# A nanobody at the surface of translation initiation factor IF-1

Target, translation initiation factor IF-1: MAKKDGAIEVEGRVVEPLPNAMFRIELENGHKVLAHISGKMRQHYIRILPEDRVVVELSPYDLSRGRIVYRYK

Starting nanobody: QVQLVESGGGSVQAGGSLRLSCAASGSTSSIVLVGWYRQAPGKQRELVAAINKVGVTEYADFVKGRFTISRDNAKNTVYLQMNSLKPEDTAVYYCKAMSLTPGRVQKLLDYWGQGTQVTVSS

Backbone model:
Amino acid sequence: MAKKDGAIEVEGRVVEPLPNAMFRIELENGHKVLAHISGKMRQHYIRILPEDRVVVELSPYDLSRGRIVYRYK
Amino acid sequence: QVQLVESGGGSVQAGGSLRLSCAASGSTSSIVLVGWYRQAPGKQRELVAAINKVGVTEYADFVKGRFTISRDNAKNTVYLQMNSLKPEDTAVYYCKAMSLTPGRVQKLLDYWGQGTQVTVSS
Repeated sequence: MAKKDGAIEVEGRVVEPLPNAMFRIELENGHKVLAHISGKMRQHYIRILPEDRVVVELSPYDLSRGRIVYRYK
Repeated sequence: QVQLVESGGGSVQAGGSLRLSCAASGSTSSIVLVGWYRQAPGKQRELVAAINKVGVTEYADFVKGRFTISRDNAKNTVYLQMNSLKPEDTAVYYCKAMSLTPGRVQKLLDYWGQGTQVTVSS
């Protein structure tokens, strides 16, 4: 019930930054995701660097796209 | 936790058609994406087509317009309809499923079938 409507949160690794606060993320199985950072993280100036471990919320309509919602220390 | 069995491969003449099937069993509700890959001798395995849990499809450029991926949820089976086959389509075709682990923060795991041979003669 809590994950209804395809709220898929998965761990991933940041590969590289892209323009407009976008990032290429690689998941543990090798799947690549194009993700933006959440507005909250952007407002708090959270830096996302290559090799950071993150949690990405994936779109159920396009598993190649998502939103970074957490960065591990 | 997920098992995949491919079927429907075989030999056909160029211009012919085949329909591949990928039957899934086990924890099938956790599958979020099923894809068909192919590998010709001496080549790397490459994506052919994929379909996600909500029915959105993706196709490699080389097969666009000739192949159609579809799903029958009642049978837990994904199909690849291959039309207008060419000799360069000759390969072993593999089915892959991406599946979610349970939990609040999940991981994606890959499961592969054993493959089915497709041979297209001129």

The site spans the target's strand residues Ile8 to Glu11, Leu27, His31 and Val55, and loops carrying Glu28, Asn29 and Pro60 to Leu63. The nanobody's CDR3 lies along the strands and Asn29, while CDR1 and CDR2 meet target Leu63 and Tyr61. Residues are numbered sequentially along each chain, not by an antibody scheme.

Every structure and every effect on binding described here comes from computation, not experiment. Each mutant is built on the incumbent, the best design so far, and compared with it. All swaps are in the binder.

## CDR3 and CDR1 around target Leu27, Ile8 and Leu63

What does Leu108Ala do in CDR3, where the leucine packs against target Leu27?

Result: The mutant ranks better and becomes the incumbent. Ala108 still touches target Leu27 and adds Asn29, although binder Lys107 stops packing against target Glu28. The smaller side chain probably lets this stretch of CDR3 settle closer to the target.

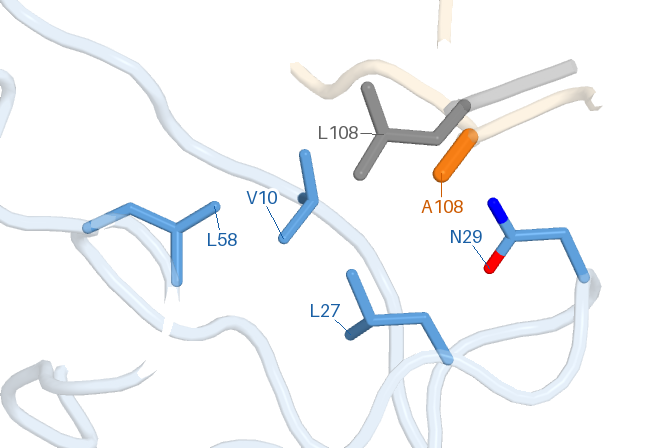
Leu108Ala beside target Val10, Leu27, Asn29 and Leu58, with the old side chain gray, the new one orange and target residues blue. Only one of the repeated predictions is pictured each time, with dashes for its possible hydrogen bonds; the text follows the consensus of the predictions, so the two can differ.

CDR1's Val32 rests on target Leu63, so what comes of Val32Met?

Result: Predicted affinity is essentially unchanged, and valine stays. Met32 reaches target Ile8 instead, binder Met98 picks up target Asn29, and binder Lys107 loses its salt bridge to target Glu28. This looks like an even trade of contacts.

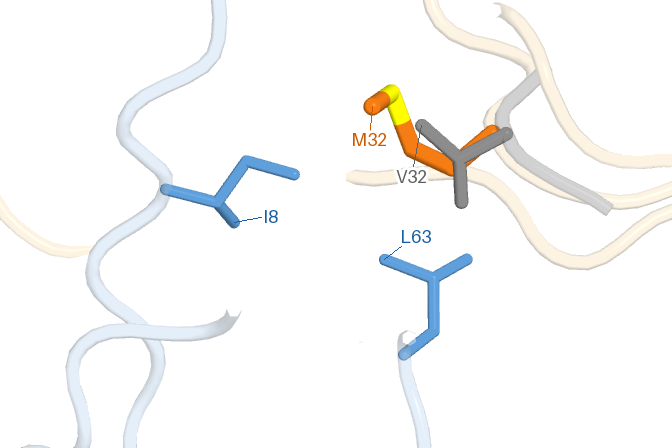
Val32Met with target Ile8 and Leu63.

How does Leu33Ile/Ala108Leu fare, when CDR1's Leu33 only grazes target His31 and Leu63, and Ala108 sits against target Leu27 and Asn29?

Result: It ranks far worse, and no reliable pose emerges. Leucine is already known to be the less favored residue at 108, so its return likely contributes. The share due to Ile33 is unknown.

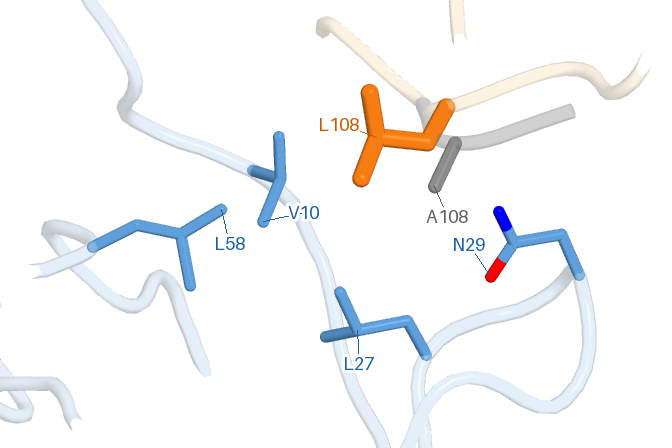
Ala108Leu among target Val10, Leu27, Asn29 and Leu58.

What about Leu33Ile/Leu100Met/Arg104Lys? Leu33 skims target His31 and Leu63. In CDR3, Leu100 packs on target Ile8, and Arg104 brushes target Ala2, Lys3 and Glu9.

Result: The modelled interface deteriorates. Ile33 packs against target Leu63, Met100 spans Ile8 and Val10, and Lys104 remains marginal, near Lys3 and Glu9. The added contacts do not explain the decline, and no one swap can be blamed.

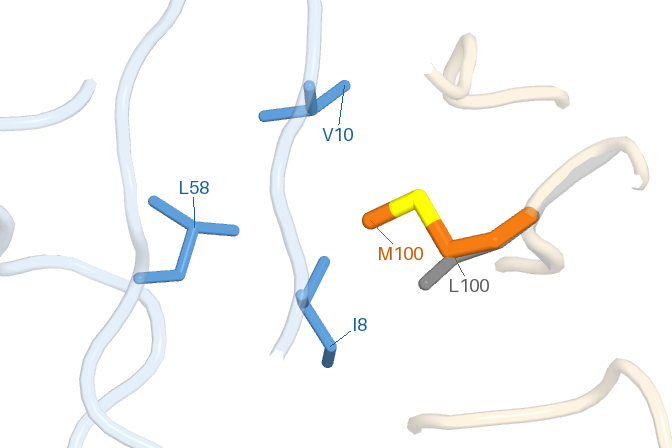
Leu100Met near target Ile8, Val10 and Leu58.

What happens when Leu33Phe alone puts a ring at this position, in light contact with target His31 and Leu63?

Result: The mutant is predicted to bind more weakly, even though Phe33 packs against target Leu63. The ring may fit poorly among the binder's own residues, but the contacts leave the cause open.

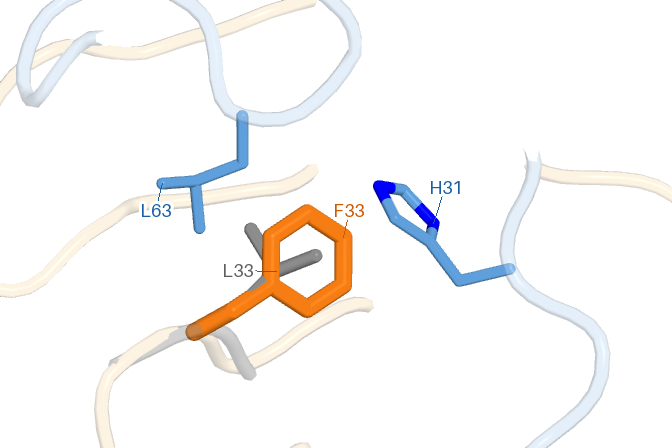
Leu33Phe with target His31 and Leu63.

CDR3's Met98 lies on target His31, and Arg104 is at the fringe by target Glu9. What does Met98Ser/Arg104Gln do?

Result: Predicted affinity decreases sharply, and the binder cannot be placed with confidence. Serine is probably too short to cover target His31, and glutamine removes a positive charge near an acidic residue. Either could matter.

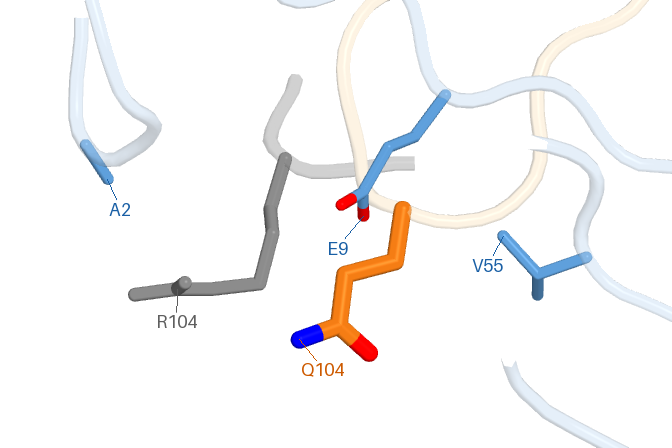
Arg104Gln, laid onto the earlier design's pose, with target Ala2, Glu9 and Val55.

## CDR2, the target's Pro60 to Leu63 loop and nearby contacts

How does Val56Gly/Ala108Leu compare, given that CDR2's Val56 hardly reaches target Tyr61 and Ala108 touches target Leu27 and Asn29?

Result: It ranks much worse. Gly56 has no lasting contact, and Leu108 keeps target Leu27 but loses Asn29. This again fits a preference for a small residue at 108, though glycine may also loosen CDR2.

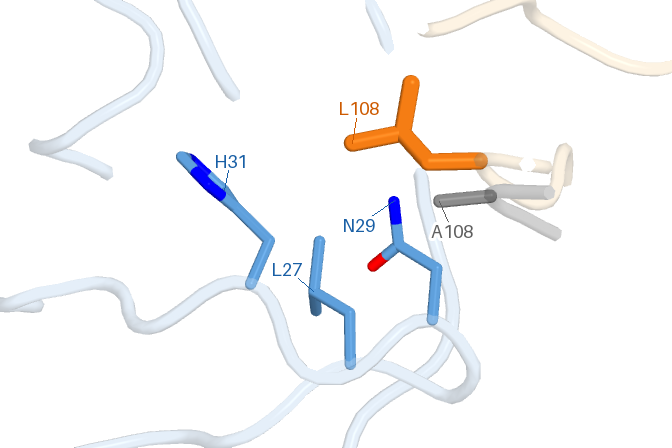
Ala108Leu beside target Leu27, Asn29 and His31.

What follows from Asn52Tyr/Val54Tyr/Asp110Gly? In CDR2, Asn52 hydrogen-bonds to the backbone of target Pro60, and Val54 packs on target Tyr61. CDR3's Asp110 lies against target Asn29 and hydrogen-bonds to it.

Result: The modelled interface deteriorates severely, leaving no dependable pose. The tyrosines may crowd the target loop, and glycine has no side chain to offer target Asn29. These effects cannot be separated here.

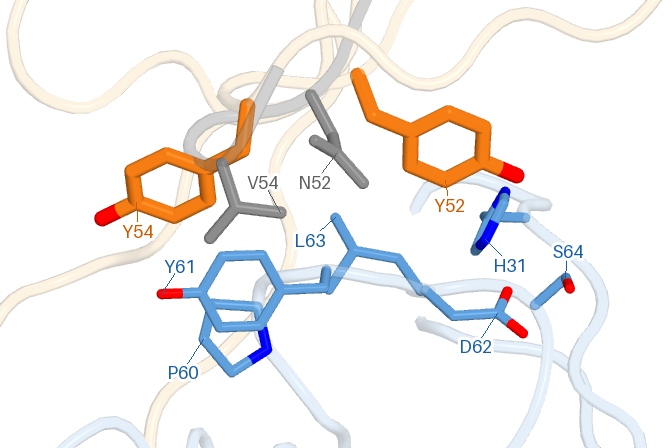
Asn52Tyr/Val54Tyr with target His31 and Pro60 through Ser64.

And Asn52Lys/Leu109Ile, which changes that partner of target Pro60 along with a CDR3 leucine just brushing target Asn29?

Result: This mutant is predicted to bind more tightly and takes over as incumbent. Lys52 gives up the hydrogen bond but packs against target Tyr61 and Leu63, while binder Val54 gains target Pro60. Ile109 stays peripheral. Lysine's long, flexible carbon chain plausibly suits these nonpolar surfaces, although neither swap is tested alone.

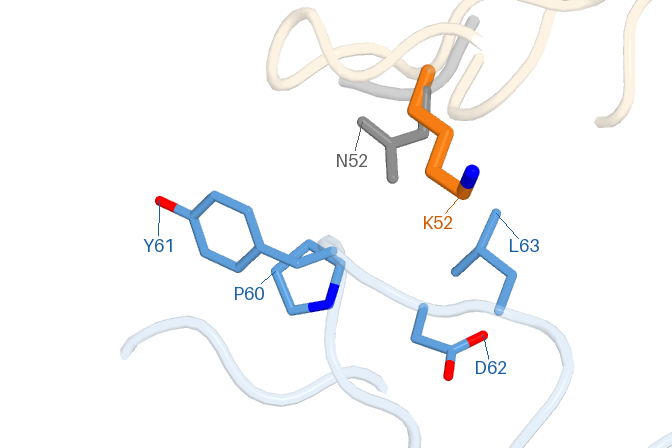
Asn52Lys at target Pro60, Tyr61, Asp62 and Leu63.

What does Leu100Ile do to the CDR3 position that packs on target Ile8?

Result: There is a large decrease in predicted affinity. Ile100 touches both target Ile8 and Val10, but binder Val105 loses target Val55 and binder Lys107 loses target Glu11. Binder Gln106 also forfeits its backbone-to-backbone hydrogen bond with target Glu9, though another bond to that backbone appears. Branching close to the main chain may distort CDR3's fit along the strand.

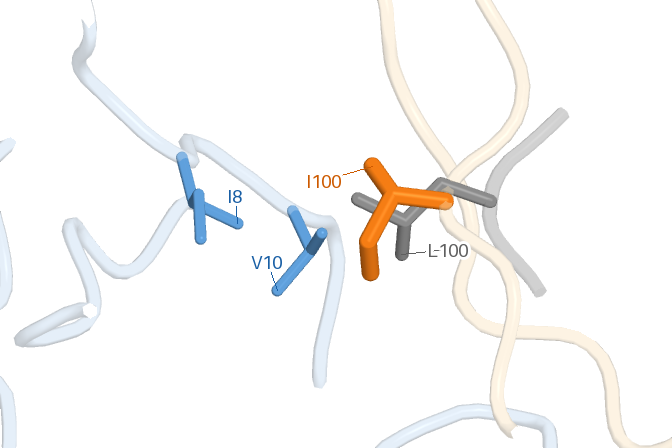
Leu100Ile with target Ile8 and Val10.

With Lys52 lying against target Tyr61 and Leu63, how does Lys52Trp turn out?

Result: It ranks far worse and yields no trustworthy pose. A broad, rigid ring probably cannot follow the path of a slender lysine, which is consistent with the earlier mutant carrying Tyr52.

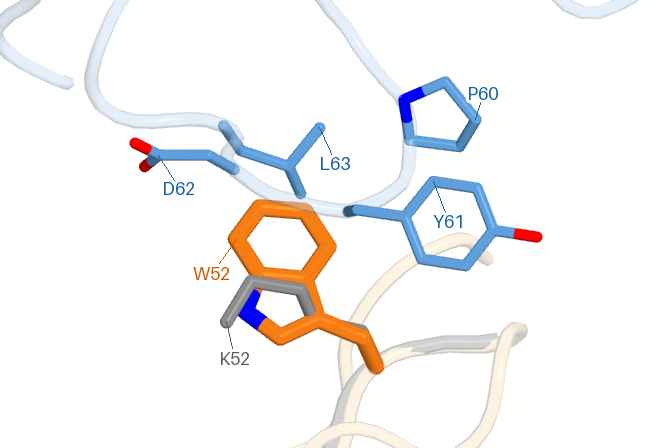
Lys52Trp, laid onto the earlier design's pose, with target Pro60 through Leu63.

What is the effect of Val32Asp, where CDR1's valine touches target Leu63?

Result: Much weaker binding is predicted, with no settled pose. Since methionine is tolerated here, the likely trouble is a charged group that must shed water to sit against nonpolar side chains.

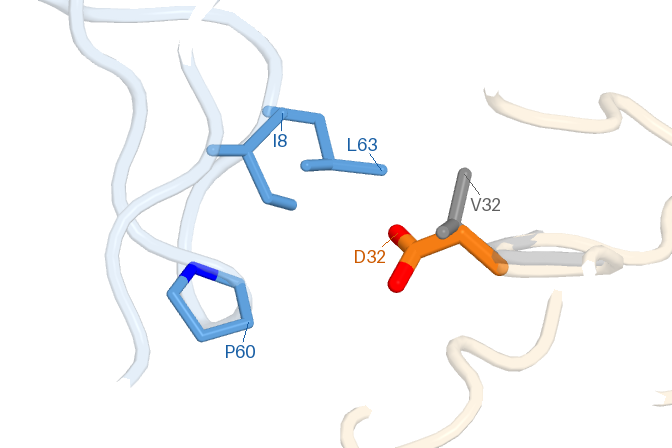
Val32Asp, laid onto the earlier design's pose, near target Ile8, Pro60 and Leu63.

## The target's Glu9 to Glu11 strand and its surroundings

What does Ser30Gly/Lys53Val/Gln106Arg bring? Ser30 in CDR1 and Lys53 in CDR2 make no consistent contact. CDR3's Gln106 hydrogen-bonds to target Lys3 and pairs its backbone with those of target Glu9 and Glu11.

Result: The modelled interface improves, and all three swaps enter the incumbent. Gly30 and Val53 remain out of steady contact, while Arg106 keeps the backbone pairing but not the bond to target Lys3. Binder Leu100 gains target Val10, and binder Lys107 loses its salt bridge to target Glu28. Arginine may suit the acidic strand, but it shows no salt bridge, and the other swaps could help by shaping their loops.

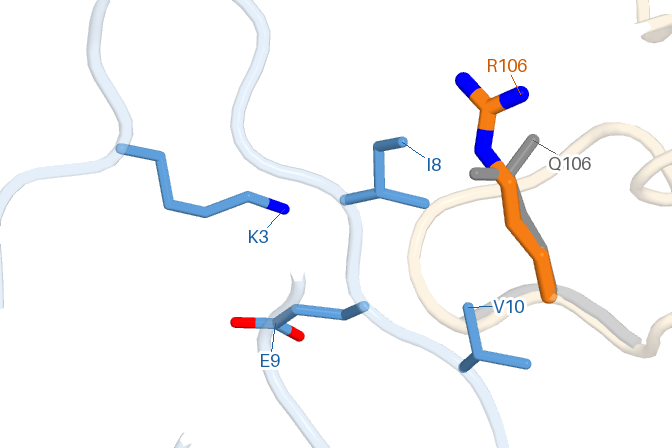
Gln106Arg with target Lys3, Ile8, Glu9 and Val10.

Arg106 holds target Glu9 and Glu11 through its backbone, so what does Arg106Trp do?

Result: The mutant ranks much worse, and its placement is uncertain. The side chain evidently matters even where the backbone makes the bonds. Glutamine and arginine are both flexible and polar, whereas a bulky ring may obstruct the pairing.

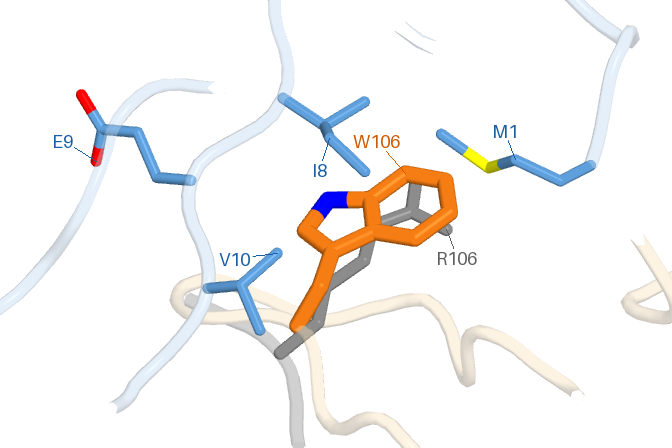
Arg106Trp with target Met1, Ile8, Glu9 and Val10.

How does Val54Tyr fare alone, at a CDR2 position packed against target Pro60 and Tyr61?

Result: Predicted affinity decreases. Tyr54 keeps both partners, but binder Lys52 loses target Tyr61, suggesting that the ring displaces its neighbor's contact.

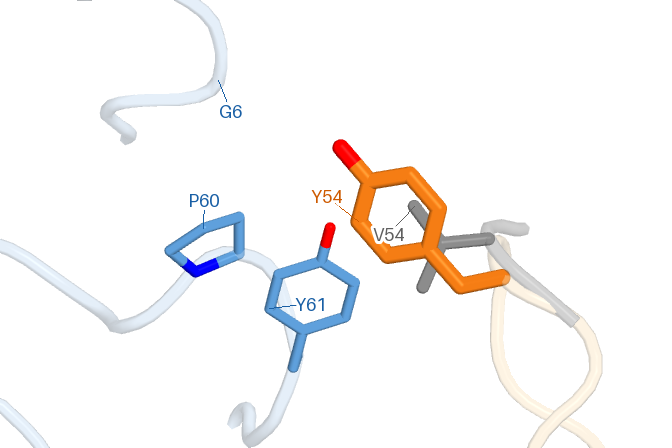
Val54Tyr near target Gly6, Pro60 and Tyr61.

What comes of Lys52Pro/Val105Trp/Arg106Tyr? Lys52 packs on target Tyr61 and Leu63, CDR3's Val105 on target Glu11 and Val55, and Arg106 pairs with the backbone of target Glu9 and Glu11.

Result: The modelled interface deteriorates greatly, and the pose shifts. Trp105 adds packing on target Glu9 and hydrogen bonds to Glu11 and Tyr72. Tyr106 touches target Ile8 but no longer pairs with Glu11, and Pro52 has no stable contact. Binder Val54, Leu100 and Lys107 lose target Pro60, Val10 and Glu11, respectively. The local gains seem outweighed by losses across the site.

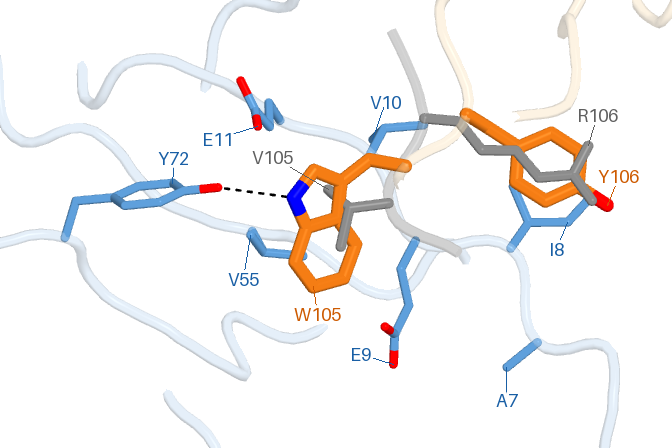
Val105Trp/Arg106Tyr with target Ala7 through Glu11, Val55 and Tyr72.

What about Val105Leu/Asp110Leu, where Val105 rests on target Glu11 and Val55, and Asp110 touches and hydrogen-bonds to target Asn29?

Result: It is predicted to bind far more weakly, and no convincing pose is found. Leu110 cannot make the side-chain hydrogen bond, and Leu105 may be too large for its spot. Neither swap is isolated.

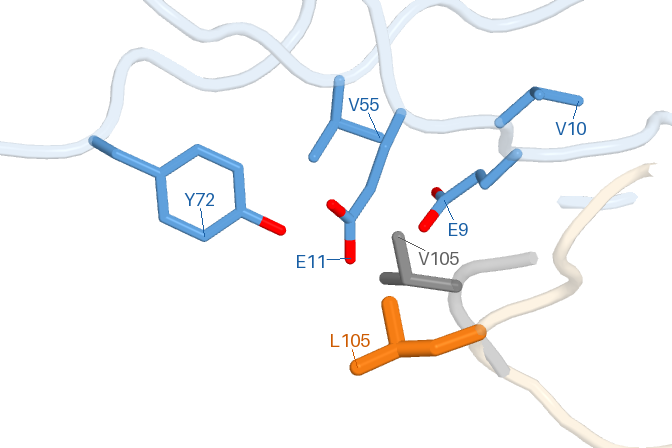
Val105Leu, laid onto the earlier design's pose, with target Glu9, Val10, Glu11, Val55 and Tyr72.

CDR3's Ile109 has only glancing contact with target Asn29. What does Ile109Asp change?

Result: The ranking is far worse. Asp109 is just as peripheral, and binder Lys107 even gains packing on target Glu28, so the contacts offer no explanation. A nonpolar residue here may support CDR3's shape, or the new charge may be repelled by the acidic target surface.

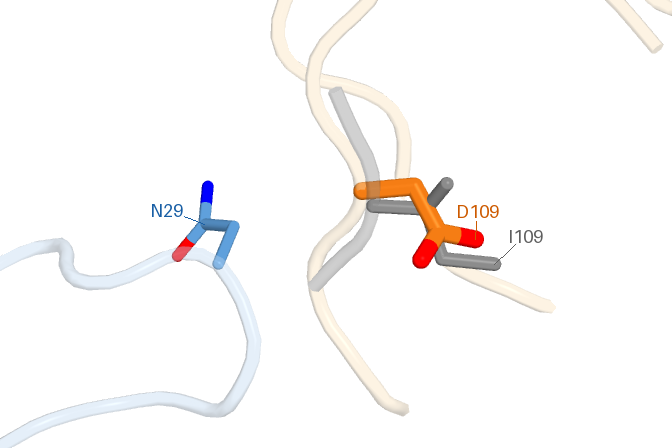
Ile109Asp with target Asn29.

What happens with Arg104Asp, at a CDR3 position that only skims target Glu9?

Result: Predicted affinity decreases steeply, and the pose becomes unreliable. Repulsion from target Glu9 and Glu11 is a plausible cause, as charges act beyond direct contact. The earlier Gln104 mutant fits this reading, and the Lys104 mutant suggests charge may not be everything, but both carry other swaps.

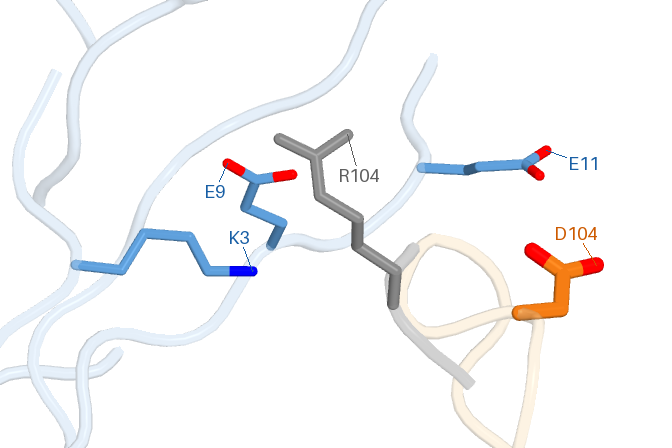
Arg104Asp, laid onto the earlier design's pose, near target Lys3, Glu9 and Glu11.

## The whole interface

The best design carries Ser30Gly/Asn52Lys/Lys53Val/Gln106Arg/Leu108Ala/Leu109Ile. It ranks far better than the starting nanobody, and its interface is predicted with confidence.

Its sequence: QVQLVESGGGSVQAGGSLRLSCAASGSTSGIVLVGWYRQAPGKQRELVAAIKVVGVTEYADFVKGRFTISRDNAKNTVYLQMNSLKPEDTAVYYCKAMSLTPGRVRKAIDYWGQGTQVTVSS

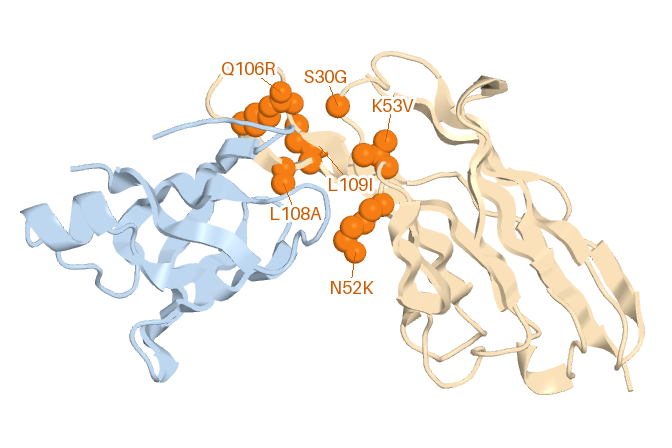
The whole final complex, with the target pale blue, the binder pale orange and side chains that differ from the start as orange spheres.

The predictions favor a CDR3 that lies close along the target. Binder position 106 pairs its backbone with target Glu9 and Glu11 and does best with a flexible polar side chain, here arginine. A small Ala108 fits against target Leu27 and bonds backbone to backbone with Asn29. Binder Leu100 covers target Ile8 and Val10, and is preferred to isoleucine. Binder Met98 on target His31, Val105 on Glu11 and Val55, Lys107 on Glu11 and Asp110 on Asn29 complete this surface, though their individual importance is untested.

At the target's Pro60 to Leu63 loop, the predictions favor slender or compact packing: binder Lys52, Val54 and a nonpolar residue at 32. They argue against the aromatic rings tried at binder positions 33, 52, 54 and 106, against leucine at 108, and against aspartate at 32, 104 or 109. Extra contacts do not help when they unsettle the neighbors, and even lightly touching residues such as binder Arg104 and Ile109 are best kept.